This notebook follows a nanobody, a single-domain antibody of 114 residues, against a virion structural protein; the chain shown may be one domain of it. Structures and binding effects alike were computed, not measured, and any of them could be wrong.

Target sequence: MNLATFQDAFNLLCGKLIGEGIHRKVFECRVRSDLVVKVEPEEDWRYFANVLEMRFWNDHEHYKKVADWLAPCEYLSPDGRILLQRRAAPITDRSMLPEQVPAFLSDLKPENFGLLDGRLVCLDYAMTIPNPATRLKKADWC

Starting nanobody: QVQLVESGGGLVQAGGSLRLSCAASGSTISDDVVGWYRQAPGKQRELVAAISSTGRTGYADSVKGRFTLSRDNAKNTVYLQMNSLKPEDTAVYYCNVFTKGDYWGQGTQVTVSS

Co-folded model of the target and the binder:
Amino acid sequence: MNLATFQDAFNLLCGKLIGEGIHRKVFECRVRSDLVVKVEPEEDWRYFANVLEMRFWNDHEHYKKVADWLAPCEYLSPDGRILLQRRAAPITDRSMLPEQVPAFLSDLKPENFGLLDGRLVCLDYAMTIPNPATRLKKADWC
Amino acid sequence: QVQLVESGGGLVQAGGSLRLSCAASGSTISDDVVGWYRQAPGKQRELVAAISSTGRTGYADSVKGRFTLSRDNAKNTVYLQMNSLKPEDTAVYYCNVFTKGDYWGQGTQVTVSS
Repeated sequence: MNLATFQDAFNLLCGKLIGEGIHRKVFECRVRSDLVVKVEPEEDWRYFANVLEMRFWNDHEHYKKVADWLAPCEYLSPDGRILLQRRAAPITDRSMLPEQVPAFLSDLKPENFGLLDGRLVCLDYAMTIPNPATRLKKADWC
Repeated sequence: QVQLVESGGGLVQAGGSLRLSCAASGSTISDDVVGWYRQAPGKQRELVAAISSTGRTGYADSVKGRFTLSRDNAKNTVYLQMNSLKPEDTAVYYCNVFTKGDYWGQGTQVTVSS
């Protein structure tokens, strides 16, 4: 299968639509059930979201104080429109939410988080401040 | 290992234009997403424009319609055409290859006087 074009990658990878926001649509990954596929529109300033998220992951993947709070990114397509990220389980009980989080996590909506390998992880960190502050702060969950 | 050299900055009056260049050596960047960032004194570095390997472009709202990205793969170079410049565009401008994010050049200073 040639994945050089967006349409080929979309047809191969995208299963059921499971989420949609301002920046991206999120699909189940057809070839890996432990991944989600984040898809950006063709032309928009929102084009940056996949690139920014992959960049943040790449910059911090070896720094556990940041990386342990993130759903890992695994692939970014050459045109930036397709991002593969580890799939986390939804938060079904607010008691799963920690009382403290690192300061760099500023948009504390439970739908932006999930459970992965026993950890609470952020699912959408495309707009996170560069140079993340890791001191723990009291979490004000929405 | 890629090396990136930004050039084309300078002092310009508001309403003017500059064309920045990002020349890469040591590795071909034609297959990568390249972004232009800027950092004003006391501010965080922000992404202002990006161009994909297929030539698709994206721009921050603050520069959309005024800045235009292009690439010349034969020269291994990406260009940022900046028109209708404003004092708020004053910053050091950097390019970066997203899949090789540890490499930042010295940047090129753009100063827009009112």

Residues are counted straight along each chain, not by an antibody numbering scheme. The starting design was the first working design. The model could not place it on the target with confidence, so its contacts could not be read. What could be stated was where each residue sat in the nanobody, chiefly in its three binding loops, CDR1, CDR2 and CDR3.

## Mutant 1: R56K with D102Y

R56K in CDR2 and D102Y in CDR3 went in together. For this double mutant, predicted binding probably deteriorated, and the working design stayed as it was. R56K kept the positive charge on a different side chain, while D102Y exchanged an acid for a larger aromatic ring. Neither version had a trustworthy pose, so the contacts could not explain the drop or divide it between the two replacements.

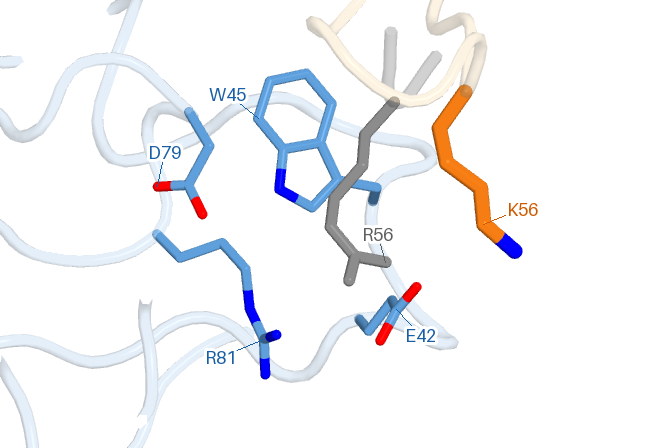
R56K in the binder, with the old side chain in gray, the new one in orange and target residues E42, W45, D79 and R81 in blue. These views use one predicted model apiece and draw its polar contacts as dashes; a bond that most other predictions lack is treated as absent in the text.

## Mutant 2: A50R with G101N

A50R in CDR2 was paired with G101N in CDR3. When both were introduced into the working design, predicted binding declined, and they were not kept. A50R put a long, charged side chain where there had been a small, nonpolar one; G101N added a polar side chain to a glycine. Placement was again uncertain before and after, leaving the cause open.

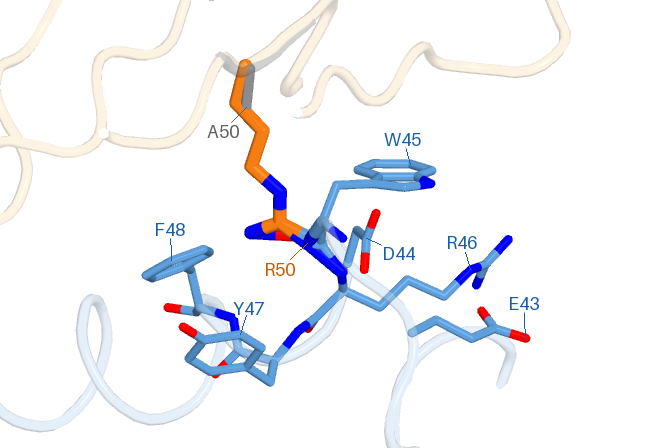
A50R in the binder, with the old binder laid onto the new pose, near target residues W45, R46 and F48.

## Mutant 3: R56Y with F98R

R56Y in CDR2 and F98R in CDR3 were tried as a pair. Judged against the working design, their predicted effect on binding was a reduction, and the working design was retained. Together they removed a positive charge at 56 and added one at 98, trading aromatic for basic in opposite directions. Without a dependable pose, no contact could be blamed, and neither replacement was tested alone.

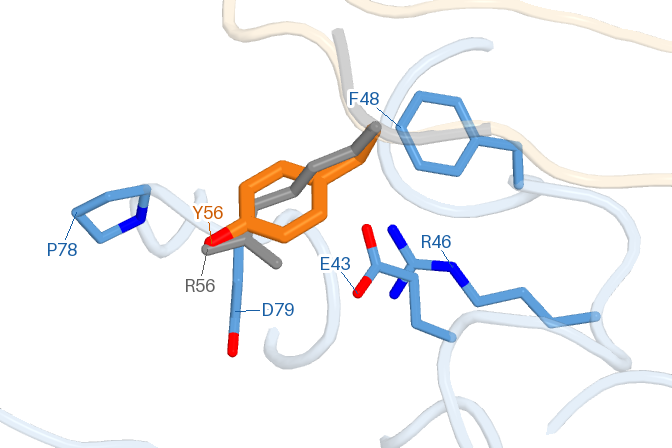
R56Y in the binder, with the old binder laid onto the new pose, near target residues R46, F48, P78 and D79.

## Mutant 4: S52M with G101E

S52M in CDR2 accompanied G101E in CDR3. Per the model, binding moved neither up nor down relative to the working design, which was left unchanged. The first replacement exchanged a small polar side chain for a longer, nonpolar one; the second introduced a negative charge. Their separate effects could have been small or could have cancelled, and the uncertain poses did not say which.

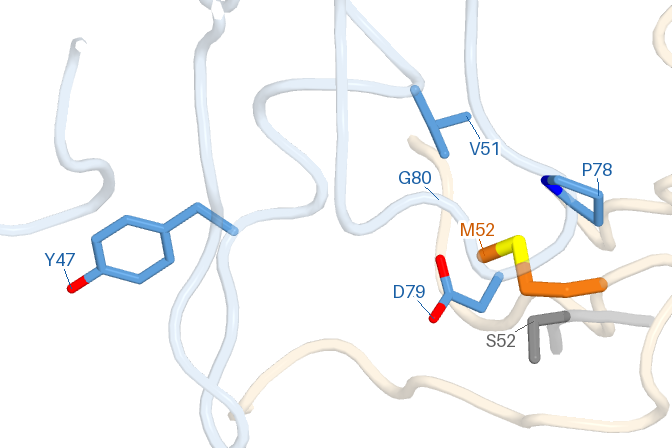
S52M in the binder, near target residues V51, P78, D79 and G80.

## Mutant 5: A50W

A50W in CDR2 was tested alone. Its predicted effect on affinity was detrimental, so alanine stayed in the working design. Here the loss belonged to a single replacement: tryptophan is far bulkier than alanine, and that size may not have been tolerated at 50. This remained an inference, since neither version was placed confidently.

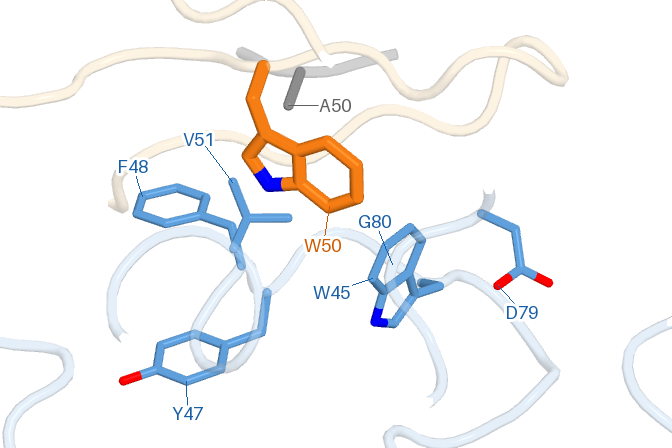
A50W in the binder, near target residues W45, F48, V51 and D79.

## Mutant 6: V33I

V33I, in CDR1, was also a single replacement. For this mutant, predicted binding probably improved by a large margin, and I33 was carried into the working design. The old valine's contacts were unknown, but the new isoleucine could be placed with confidence, packed against the target's V51 and P78. Isoleucine is slightly larger than valine and equally nonpolar, which may have suited these two nonpolar neighbors.

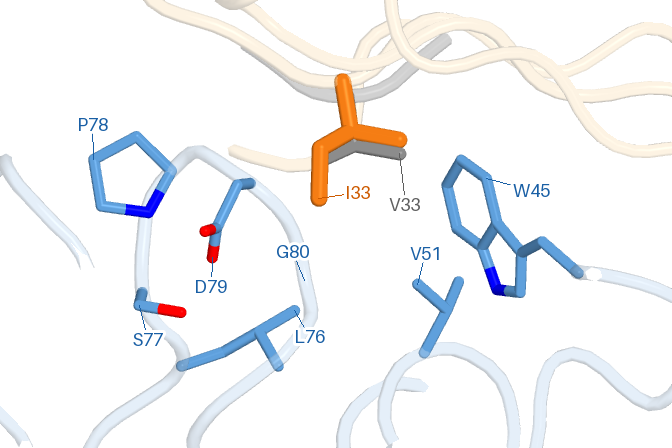
V33I in the binder, near target residues V51, L76, P78 and D79.

## Mutant 7: A50W with N96E

A50W returned, now with N96E in CDR3. When the pair was introduced into the working design, predicted binding declined sharply, and neither was kept. Before the change, the binder's A50 had packed against the target's W45 and F48, and its N96 had hydrogen-bonded to the target's R55. Afterward neither position could be placed reliably. Tryptophan's bulk may again have been a poor fit at 50, but N96E could have contributed.

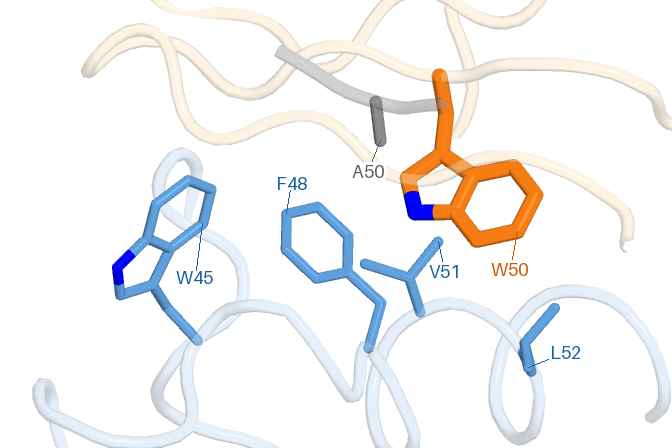
A50W in the binder, near target residues W45, F48, V51 and L52.

## Mutant 8: Y59F

Y59F, in CDR2, removed only a hydroxyl group. Judged against the working design, its predicted effect on binding was a reduction, and Y59 was retained. The binder's residue 59 made the same backbone-to-backbone hydrogen bond with the target's W45 before and after. The recorded contacts therefore did not explain the loss.

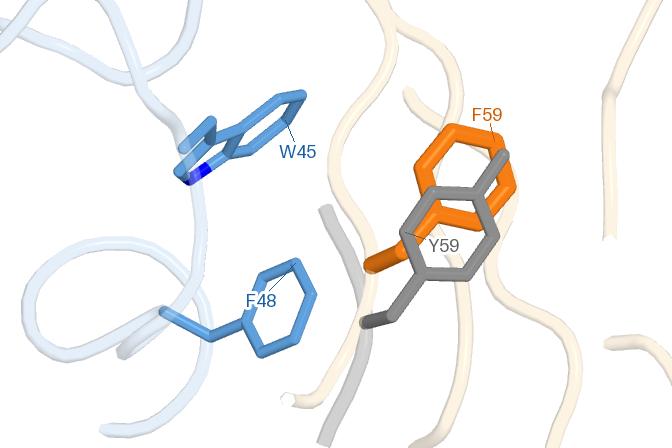
Y59F in the binder, near target residues W45 and F48.

## Mutant 9: I33N

I33N tested the CDR1 position again. Per the model, binding moved far downward relative to the working design, so I33 stayed. The isoleucine had packed on the target's V51 and P78; the asparagine had no reliable placement. A polar side chain was probably a poor substitute beside those nonpolar residues.

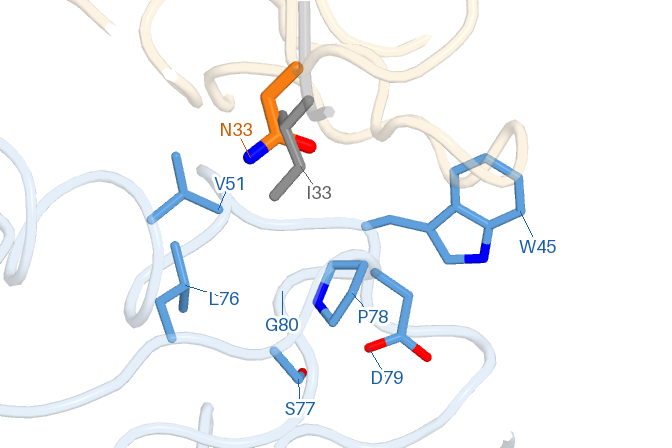
I33N in the binder, near target residues V51, L76, P78 and D79.

## Mutant 10: G58M with F98N

G58M in CDR2 was combined with F98N in CDR3. The pair's predicted effect on affinity was beneficial, and both entered the working design. M58 packed on the target's F48, where G58 had made only slight contact with W45 and F48. N98 kept just light contact with M54, R55, N58 and L76, whereas F98 had packed on V51, M54, R55 and L76.

Elsewhere, the binder's A50 and S52 lost their packing on W45, and R56 lost a hydrogen bond to the backbone of P41. In return, Y37 packed on R55 and R45 formed a salt bridge with D59, though R45 also came near the like-charged R55. The new opposite-charge pairing may have helped offset the losses, but neither replacement could be credited alone.

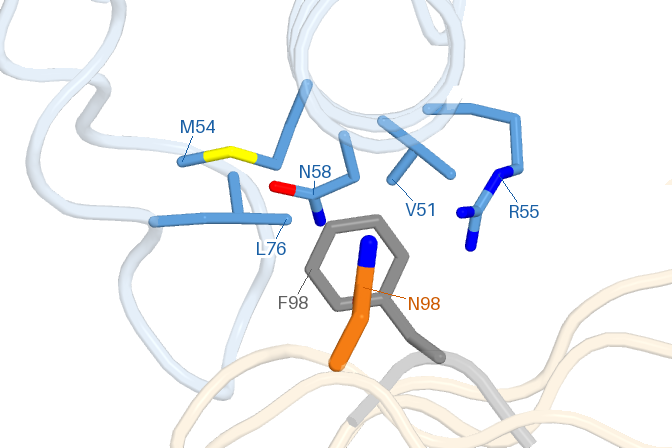
F98N in the binder, near target residues V51, M54, R55, N58 and L76.

## Mutant 11: D31S with D102A

D31S in CDR1 and D102A in CDR3 were made together. For this double mutant, predicted binding probably deteriorated badly, and both aspartates stayed. D31 had only grazed the target's P78. D102 had formed a salt bridge with R55 and packed on N58, despite lying near the like-charged D59. Neither new residue was placed confidently. Alanine has no charge to pair with R55, a plausible reason for the loss, though D31S was not separated from it.

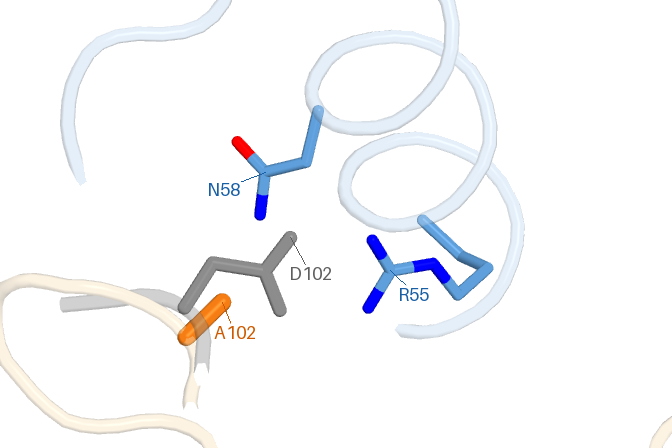
D102A in the binder, with the variant laid onto the earlier design's pose, near target residues R55 and N58.

## Mutant 12: S52A with M58G

S52A and M58G were both in CDR2, the second restoring the original glycine. When they were introduced into the working design, predicted binding improved, and both were carried forward. S52 had packed on the target's D79; A52 packed on D79 and W45. M58's packing on F48 gave way to G58's slight contact with W45 and F48.

Nearby, the binder's A50 regained W45, L47 packed on V51, and R45 packed on R55. Q44's packing on N131 and S53's hydrogen bond to the backbone of D79 disappeared. The smaller side chains may have let neighboring residues sit closer, but the pair was not split.

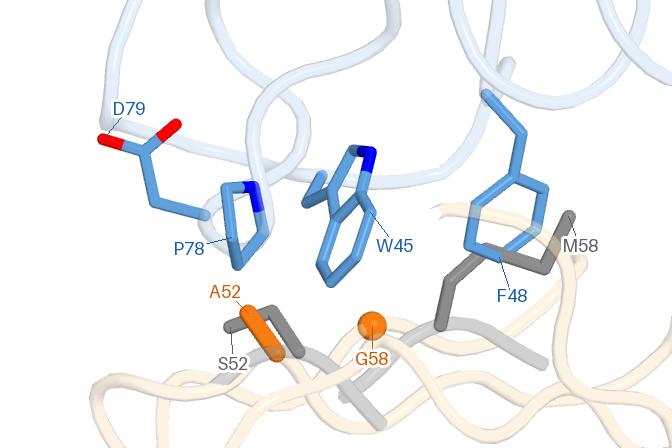
S52A and M58G in the binder, near target residues W45, F48, P78 and D79.

## Mutant 13: A50S with D102N

A50S in CDR2 was joined by D102N in CDR3. Judged against the working design, their predicted effect on binding was a large reduction, and neither was kept. A50 had packed on the target's W45 and F48, while D102 had held a salt bridge with R55 near D59. Neither replacement was confidently placed. Asparagine is uncharged and cannot form that salt bridge, which may account for part of the loss; A50S may account for some too.

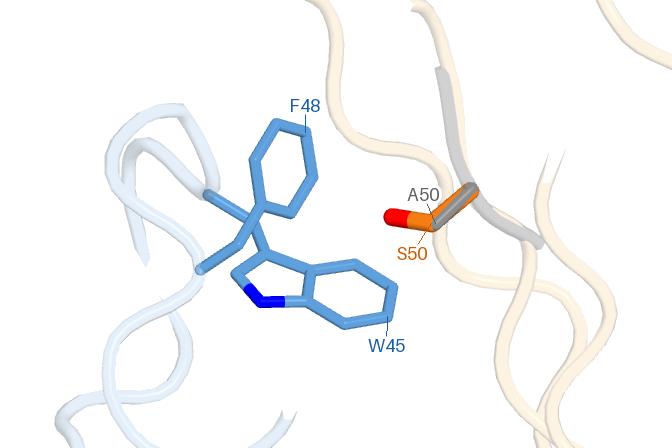
A50S in the binder, with the variant laid onto the earlier design's pose, near target residues W45 and F48.

## Mutant 14: G58Y

G58Y, in CDR2, was a lone replacement. Per the model, binding moved far downward relative to the working design, so glycine stayed. Y58 did pack on the target's R46 and F48, and S53 gained a hydrogen bond to the backbone of D79. But R45 lost its packing on R55, L47 on V51 and A50 on W45. Tyrosine's bulk may have gained local contact at its neighbors' expense.

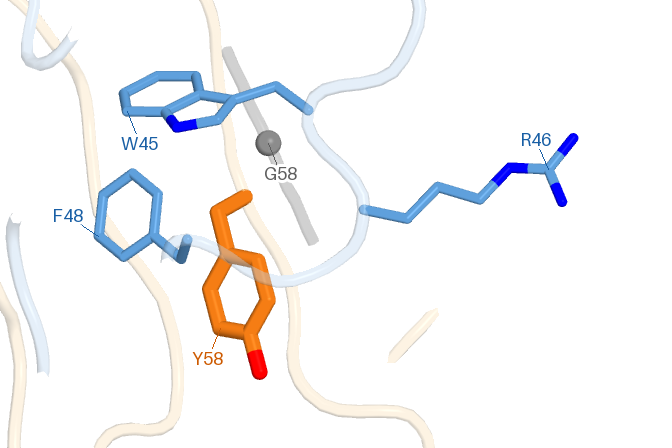
G58Y in the binder, near target residues W45, R46 and F48.

## Mutant 15: S53F with N96S

S53F in CDR2 was paired with N96S in CDR3. The predicted effect on affinity was strongly detrimental, and the working design was unchanged. S53 had packed on the target's P78 and made two kinds of hydrogen bond to its backbone, one from the serine side chain and one from the binder's own backbone. F53 kept only the packing. S96 still hydrogen-bonded to R55, as N96 had. Phenylalanine's side chain cannot hydrogen-bond as serine's did, a likely contributor, although N96S was not tested alone.

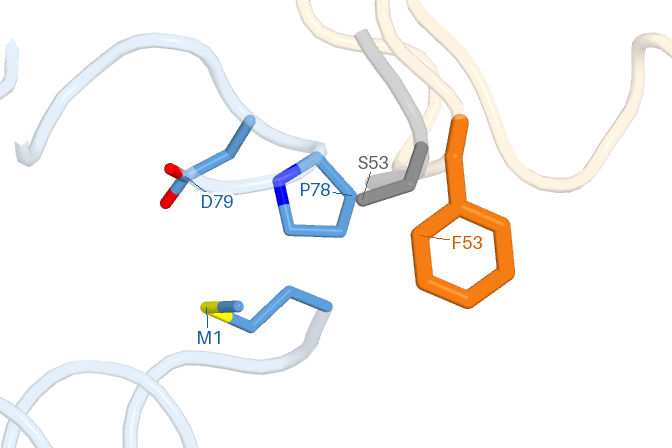
S53F in the binder, near target residues M1, P78 and D79.

## The design that remained

The overall best was the working design set by mutant 12. It differed from the start by V33I, S52A and F98N, with glycine back at 58, and its predicted binding was far better than the starting design's. Its predicted interface was confident.

Final nanobody: QVQLVESGGGLVQAGGSLRLSCAASGSTISDDIVGWYRQAPGKQRELVAAIASTGRTGYADSVKGRFTLSRDNAKNTVYLQMNSLKPEDTAVYYCNVNTKGDYWGQGTQVTVSS

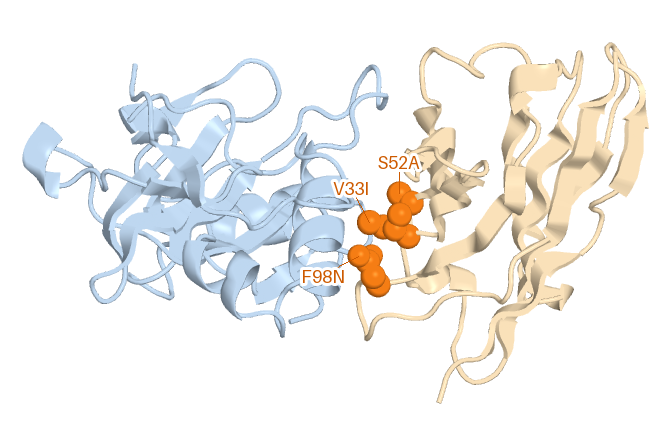
The whole final complex, with the target in pale blue, the binder in pale orange and the side chains that differ from the start as orange spheres.

## What this target wants from a binder

The predictions favor a nonpolar side chain at binder position 33, against the target's V51, L76 and P78. Isoleucine did better than valine or asparagine, each compared singly. At 50, small alanine fits beside W45 and F48. Tryptophan was worse alone, and arginine and serine fared poorly in pairs. Glycine is favored over tyrosine at 58, where added bulk may disturb neighboring contacts; methionine's own effect was never isolated.

The target's R55 and D59 call for complementary charge: D102 and R45 provide it. Every replacement tried at D102 accompanied a loss, but always beside another change. S53 appears valuable for its hydrogen bonds to P78's backbone, with the same caution. Y59 is best kept, though the contacts do not show why. Alanine at 52 and asparagine at 98 belong to the best design, but their individual contributions remain unknown. The clearest things to avoid are a polar residue at 33 and large aromatics at 50 or 58.